# Reshaping a Nanobody Interface on a CHRD Domain Protein

## The target and its site

The target is a CHRD domain-containing protein from Pseudomonadota; the sequence shown may be one domain of it.

Target sequence: MNTAMLQRVTKGCAALALGLASMSASADVFTYTATLSGAIEEPPNASPGTGTVRVDFDTDNHLLTINTTFSGLLGPTTAAHIHCCTAVPETGTAGVATELPTFTGFPIGVTSGTYSHTFDTTLAATWNPSFVTSFGGGTIAGAEAAFLAGLDAGTAYLNLHTEFAPGGEIRGFLQPVPEPATFALLALGAPVVLLAARRRRGKQ

The site combines strands, loops and a short helical stretch. H81 and H161 lie on strands, while T93 to V96, L100, P101, P166 and G167 belong to loops. S130 and S134 are helical, and E163 supplies a negative charge.

The binder is a nanobody, a single antibody domain that usually binds through three loops, CDR1 to CDR3. Residues are numbered sequentially along each chain.

Starting binder: QVQLQESGGGLVQPGGSLRLSCAASGTTNFVYFQGWYRQAPGKERELVASIDEGGSPKYAESVEGRFTISRDNVKNTLYLQMNSLKPEDTAMYYCRDMYMDSWGQGTQVTVSS

Predicted starting complex, target first:
Amino acid sequence: MNTAMLQRVTKGCAALALGLASMSASADVFTYTATLSGAIEEPPNASPGTGTVRVDFDTDNHLLTINTTFSGLLGPTTAAHIHCCTAVPETGTAGVATELPTFTGFPIGVTSGTYSHTFDTTLAATWNPSFVTSFGGGTIAGAEAAFLAGLDAGTAYLNLHTEFAPGGEIRGFLQPVPEPATFALLALGAPVVLLAARRRRGKQ
Amino acid sequence: QVQLQESGGGLVQPGGSLRLSCAASGTTNFVYFQGWYRQAPGKERELVASIDEGGSPKYAESVEGRFTISRDNVKNTLYLQMNSLKPEDTAMYYCRDMYMDSWGQGTQVTVSS
């Protein structure tokens, strides 16, 4: 990433941040995505299975929405979870953070499918009790905070368990997606800088 | 977190038997989904046997009929009975809780003539 581009963006955003800050203060929904594959499992496997996942965490309303598609699994599904939190981003293994024995309503016994569900993160049933204890300091609010931190750090992954690979056939580490307000700041800053540069060149 | 400790490895002649144990301790019961993996020198870790929540075992082709996985939910202990051992079974053996994603430190099994 070019340092000169970062400096231009930060200078251009100062005047606009006040207006955008008031608009974004009402939207605390954090979005994360991943691509699922066997190559990044532990141990790695040669499954041709693939999938995509989108996670939206609305921390103001305590809602965790999971959207997943998957296909090409070698074994029928037995469970799906988000695991958190690995010691190192994007590698290693961690225990299940979310509902046991599997996500409510996740398709079981299939090699392809789709899933969409919204969890209430204030409920104990949404979380693995061991995650609440080990990462959450023994409270649901602590579990919510630890899970958000794990998502932001790239230490949480969605894992599909199958009869072919009971420890996981395909998985993906969830990565943050920038908020729309961040993209709007970048788009607005670039035209202002270009207009200022044209005026300076015109005077010479 | 669940802590896992393997024991029961050692040196044995071909055709011999060993019984591995994996004792679980920690904040969560060792009852959901467990397995034994092994790693031979220069090879990747492979699943050898697993046992699900209902106690249904599954085995890798290379060990089926020779190895038996079992679980004692009262003692929180996972077992692997290994019979008719071959030099190819020489490896470090690890127990794993699939849902807590905890691993033991391993116990060495060496099968040599």
């Amino acid at each position: 990433m070019n340092t000169a581009m970062l400096q231009r963006v930060t200078k251009g955003c100062a005047a606009l941040a006040l207006g955008l800050a008031s608009m974004s203060a009402s939207a605390d929904v954090f979005t994360y995505t991943a691509t699922l594959s066997g190559a990044i499992e532990e141990p790695p496997n040669a499954s041709p299975g693939t999938g995509t996942v989108r996670v939206d965490f609305d921390t103001d309303n305590h809602l965790l929405t999971i959207n997943t598609t998957f296909s090409g699994l070698l074994g029928p599904t037995t469970a799906a979870h988000i695991h958190c939190c690995t010691a190192v981003p994007e590698t290693g293994t961690a225990g299940v953070a979310t509902e046991l024995p599997t996500f409510t309503g996740f398709p079981i016994g299939v090699t392809s499918g789709t899933y969409s569900h919204t969890f209430d993160t204030t409920l104990a049933a949404t979380w693995n009790p061991s995650f609440v204890t080990s990462f959450g300091g023994g409270t649901i609010a602590g579990a919510e905070a630890a899970f958000l931190a794990g998502l932001d750090a790239g230490t949480a992954y969605l894992n599909l368990h199958t009869e072919f690979a009971p420890g996981g056939e395909i998985r993906g580490f969830l990565q943050p997606v920038p908020e729309p307000a961040t993209f709007a700041l970048l788009a607005l800053g670039a035209p202002v800088v270009l207009l200022a540069a044209r005026r300076r060149r015109g005077k010479q | 977190q669940v802590q896992l400790q393997e024991s029961g490895g050692g040196l044995v002649q071909p055709g011999g038997s060993l019984r591995l144990s994996c004792a679980a301790s920690g904040t969560t019961n060792f009852v959901y989904f467990q397995g034994w993996y092994r790693q031979a020198p220069g090879k990747e870790r492979e699943l050898v046997a697993s046992i699900d929540e209902g106690g249904s075992p599954k085995y890798a082709e290379s060990v089926e009929g020779r190895f038996t996985i079992s679980r004692d939910n009262v003692k929180n202990t996972l077992y692997l009975q290994m019979n008719s051992l071959k030099p190819e079974d020489t490896a470090m053996y690890y127990c794993r809780d699939m849902y807590m994603d905890s691993w033991g430190q391993g116990t060495q099994v060496t099968v040599s003539s």

In the starting model, binder Y99 lay against target H81, V96 and H161, and its backbone hydrogen-bonded to that of V96. Binder K58 formed a salt bridge with target E163, while F33, L47 and M98 met P166. Structures and verdicts alike were computed, and no experiment stands behind them.

Each candidate below is compared with the template, the best design so far.

## T to M at position 27, Y to F at 32, D to I at 101

These substitutions fell in CDR1 (27 and 32) and CDR3 (101). In the template, T27 only grazed target S130 and Y32 rested on L100. D101 lay against T93 and A94 and hydrogen-bonded to Y157.

The candidate was disfavored by the calculation, so the template stood. Its modelled placement was too uncertain to read new contacts. One plausible factor is that I101 has neither the charge nor the hydrogen-bonding ability of D, but the three changes were not separated.

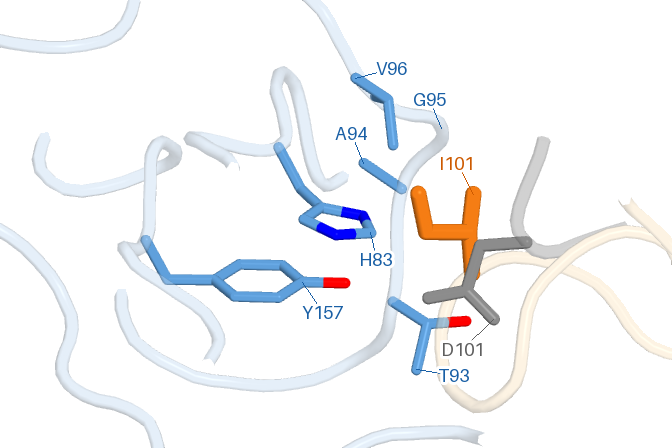
D to I at position 101, with the old side chain in gray, the new one in orange and target residues H83, T93, A94, G95, V96 and Y157 in blue. These views use one predicted model apiece and draw its polar contacts as dashes; some don't hold up in repeat predictions, and the text doesn't count them.

## R to G at position 96, Y to F at 99

Both positions are in CDR3. R96 made slight contact with target E42, P43, T93 and G167. Y99 held its place against H81, V96 and H161, with the backbone hydrogen bond to V96.

By the score this candidate was inferior, and the template was kept. No reliable new contacts could be read. F keeps the aromatic ring but loses the hydroxyl, while G removes a large charged side chain; either loss may have contributed.

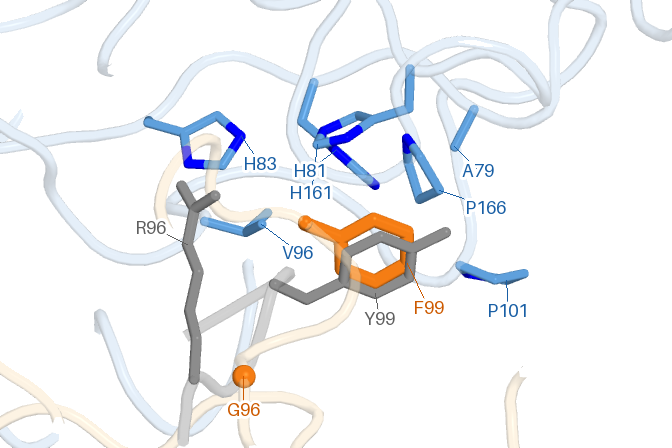
Y to F at position 99 and R to G at position 96, near target A79, H81, H83, V96, P101, H161 and P166.

## E to Q at position 53, R to S at 96

E53, in CDR2, came only lightly near target P101. R96 had the same slight contacts as before, with E42, P43, T93 and G167.

The pair was predicted to be harmful and was not adopted. The model gave no dependable view of the new side chains. Both substitutions removed a charge, yet the old contacts were too slight to explain the result.

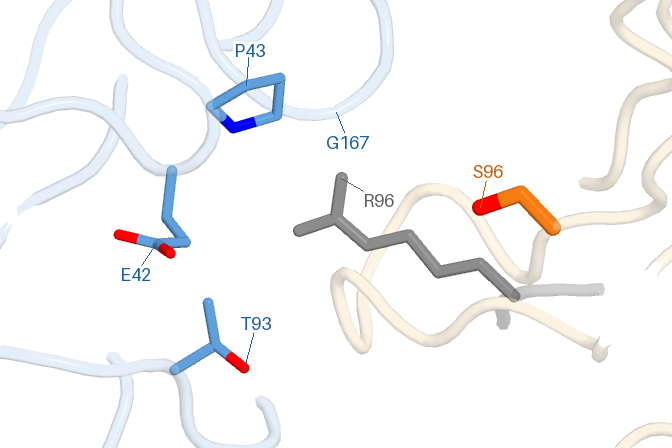
R to S at position 96, with target E42, P43, T93 and G167.

## Y to D at position 32, K to G at 58, Y to R at 99

Here the changes spanned all three CDRs. Y32 touched target L100, K58 paired with E163, and Y99 sat against H81, V96 and H161.

The calculation disfavored this candidate too, leaving the template unchanged. Its interface was not confidently placed. The group replaced two aromatic side chains with charged ones and removed the lysine's positive charge, a likely but unseparated set of losses.

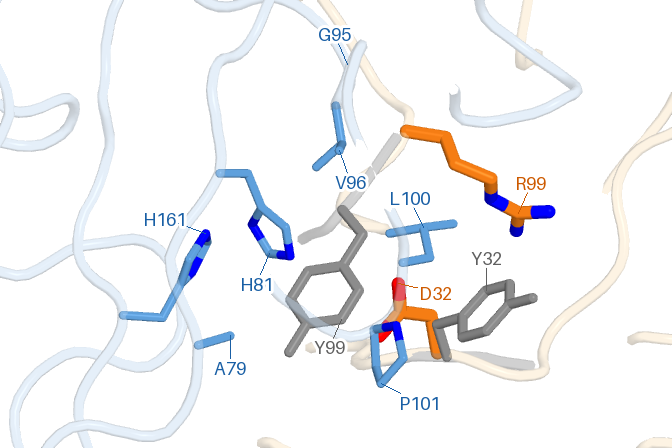
Y to R at position 99 and Y to D at position 32, near target A79, H81, G95, V96, L100, P101 and H161.

## M to F at position 98, M to Q at 100, D to E at 101

All three substitutions were in CDR3. M98 lay against target P166 and G167. M100 touched S130 and shared a backbone hydrogen bond with G95. D101 met T93 and A94 and bonded to Y157.

This candidate was superior by the score and became the template, carrying F98, Q100 and E101 forward. F98 kept the contacts with P166 and G167, and E101 those with T93 and A94. Q100 made only light contacts, including N128 and S130. The listed hydrogen bonds to G95 and Y157 disappeared, as did framework Y37's contact with P43. The contacts therefore do not explain the gain, though F98's larger aromatic surface may have helped.

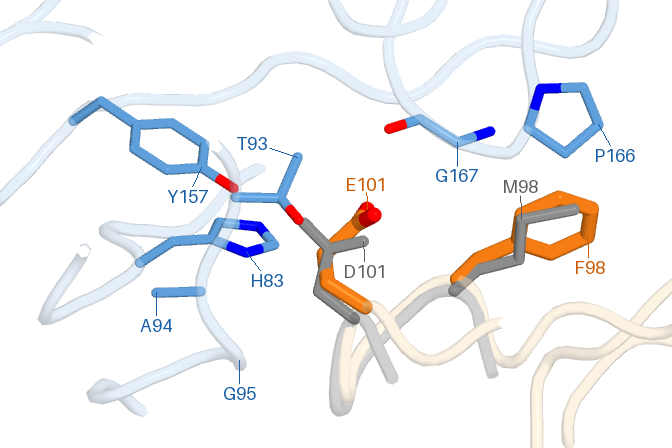
D to E at position 101 and M to F at position 98, with target H83, T93, A94, G95, Y157, P166 and G167.

## E to K at position 101

This single substitution replaced the newly adopted E101, which rested against target T93 and A94.

It was predicted to be strongly harmful, and E101 stayed. No trustworthy contacts emerged for K101. Since nothing else changed, the penalty belongs to this substitution; the reversal from negative to positive charge is the likely reason.

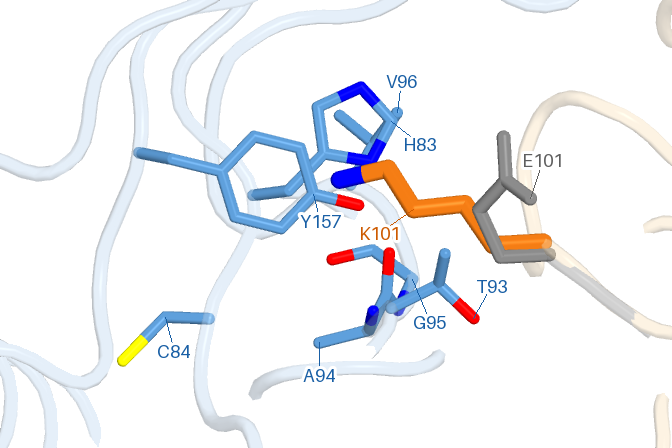
E to K at position 101, with target H83, C84, T93, A94, G95, V96 and Y157.

## F to A at position 33

F33, in CDR1, placed its aromatic ring against target P166.

The change was favored by the calculation, and A33 entered the template. A33 made no lasting contact with the target, while Y37 regained its contact with P43. The gain belongs to this substitution alone, but the contacts do not fully explain why losing the ring was favorable.

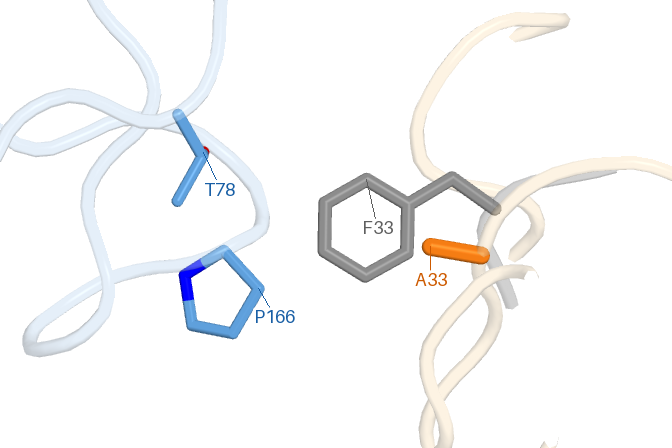
F to A at position 33, with target T78 and P166.

## Q to T at position 100

Q100 skimmed target A94, G95 and S130 from CDR3.

The score placed T below Q, so Q100 remained. T100 still came near A94 and G95 but no longer S130, although K58 gained packing against E163. T's shorter side chain, which lacks the amide group, probably suits this spot less well.

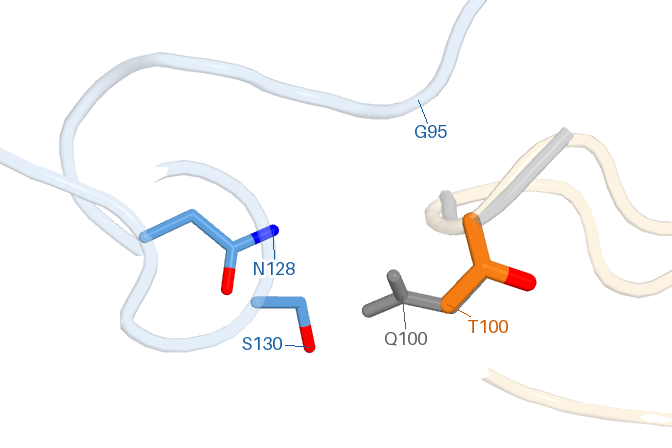
Q to T at position 100, with target G95, N128 and S130.

## F to Y at position 98

F98 lay against target P166 and G167.

The substitution was predicted to be harmful, and F98 was retained. Y98 kept both neighbors, and K58 again gained packing against E163, so lost contact is not the explanation. The added hydroxyl may be a poor match for this largely nonpolar contact.

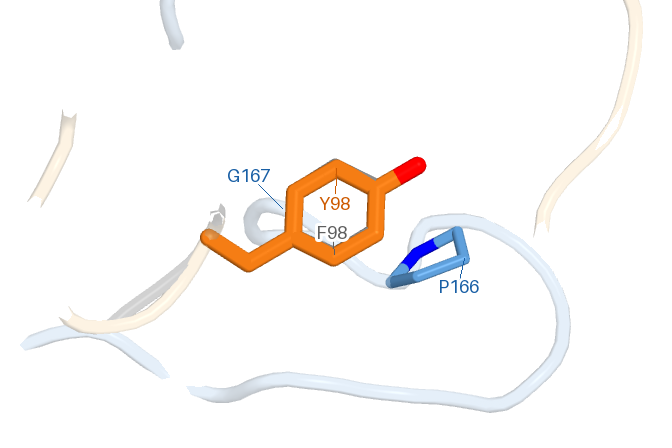
F to Y at position 98, with target P166 and G167.

## K to I at position 58, F to P at 98, Y to P at 99

K58 formed its salt bridge with target E163, F98 covered P166 and G167, and Y99 touched H81, V96, L100 and H161 while keeping its backbone bond to V96.

The calculation strongly disfavored the combination, and none of it was carried forward. The new interface could not be placed with confidence. Two aromatic side chains and a positive charge were lost together, a likely cause that cannot be divided among the positions.

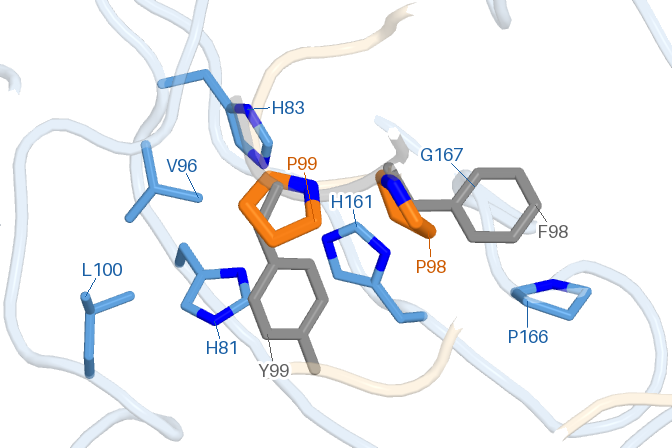
Y to P at position 99 and F to P at position 98, with target H81, H83, V96, L100, H161, P166 and G167.

## T to V at position 28, Y to N at 32, F to G at 98

T28 brushed target S130, Y32 lay against L100 and P101, and F98 covered P166 and G167.

This candidate was far inferior by the score, and the template held. Its contacts were too uncertain to interpret. Removing the aromatic rings at 32 and 98 may have cost nonpolar contact, but no single substitution can be blamed.

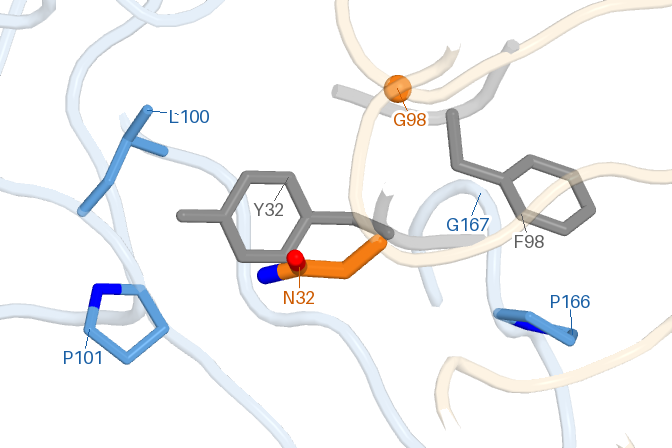
F to G at position 98 and Y to N at position 32, with target L100, P101, P166 and G167.

## E to W at position 53, K to N at 58

Both positions are in CDR2. E53 had no stable contact with the target, whereas K58 formed the salt bridge with E163.

The pair was predicted to be helpful, and W53 and N58 joined the template. W53 lay against P101 and its side chain hydrogen-bonded to the backbone of T78. N58 only skirted E163, while unchanged S50 now met P166. W53's large aromatic surface may have outweighed the lost salt bridge, though the two effects were not separated.

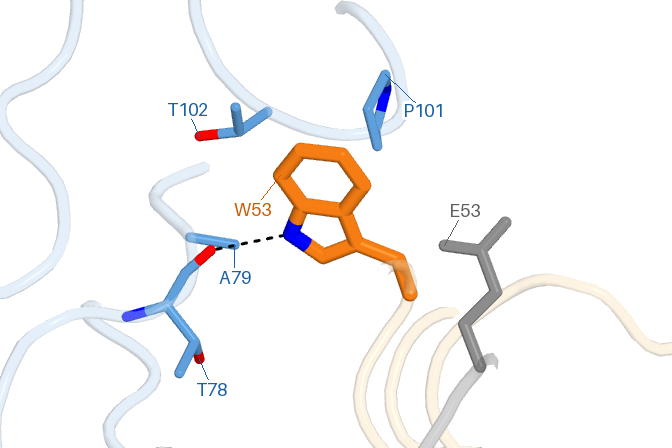
E to W at position 53, with target T78, A79, P101 and T102.

## V to L at position 31, Q to M at 34, S to K at 56

V31 and Q34 in CDR1 and S56 in CDR2 all lacked stable contact with the target.

The calculation favored this candidate, and L31, M34 and K56 were carried forward. L31 and M34 still did not touch the target, but K56 formed a salt bridge with E163. That pairing of opposite charges is the likeliest contributor, although the substitutions came together.

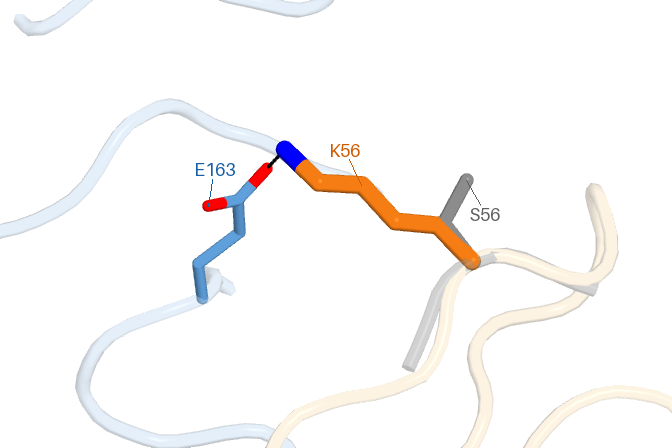
S to K at position 56, with target E163.

## S to F at position 50, Y to Q at 99, E to S at 101

S50 met target P166. Y99 reached A79, H81, V96, L100 and H161 and kept its backbone bond to V96, while E101 lay against T93, A94 and G95.

The group was predicted to be severely harmful, so the template was unchanged. No dependable new contacts were available. It lost Y99's aromatic ring and E101's charge and enlarged position 50, any of which might matter.

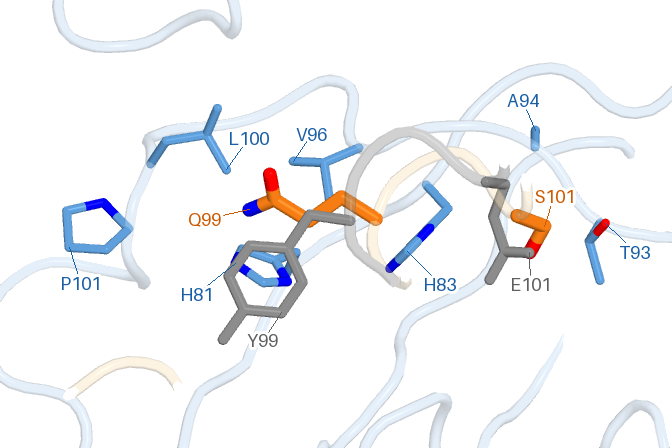
Y to Q at position 99 and E to S at position 101, with target H81, H83, T93, A94, V96, L100 and P101.

## N to P at position 29, F to G at 30

Neither of these CDR1 residues had a stable contact with the target.

Even so, the candidate ranked far below the template and was not adopted. P29 and G30 made no lasting contact either, but Y32 lost L100 and P101, and W53 lost its bond to T78. R96 gained a bond to the backbone of E42. Rigid proline and flexible glycine may have disturbed the loop's shape, an indirect effect.

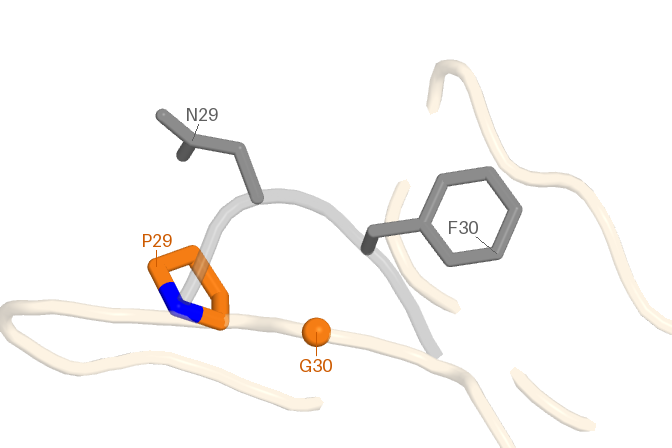
N to P at position 29 and F to G at position 30, with no target residue close enough to be drawn.

## The best design

The best design was the template carrying L31, A33, M34, W53, K56, N58, F98, Q100 and E101. It ranked far above the starting binder, with a confidently predicted interface. Whether it binds in reality is unknown.

Final binder: QVQLQESGGGLVQPGGSLRLSCAASGTTNFLYAMGWYRQAPGKERELVASIDWGGKPNYAESVEGRFTISRDNVKNTLYLQMNSLKPEDTAMYYCRDFYQESWGQGTQVTVSS

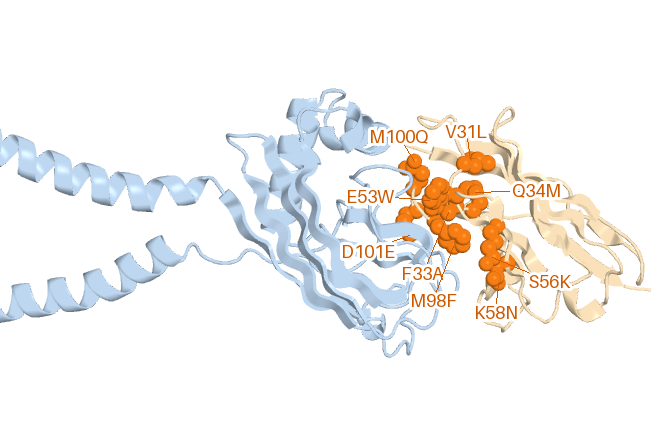
The whole final complex, with the target in pale blue, the binder in pale orange and the side chains that differ from the start as orange spheres.

## What this target wants from a binder

The predictions favor an aromatic center in CDR3. Y99 spans the H81, V96, L100 and H161 region; F, R, P and Q there appeared only in losing groups, so keeping Y is prudent rather than proven. At 98, F suits P166 and G167, and Y was worse on its own.

Position 101 favors E beside T93 and A94. K was strongly disfavored alone, while I and S lost only in company. At 100, Q was preferred to T, and at 33, small A was preferred to F.

In CDR2, the predictions favor a broad aromatic W53 near T78 and P101 and a positive K56 facing E163, though each arrived with other changes. With those in place, K58 need not be kept. In CDR1, retaining Y32 against L100 and P101 is sensible, but its replacements were never isolated. Finally, avoid placing P and G together at 29 and 30: residues that do not touch the target can still matter to the predicted interface.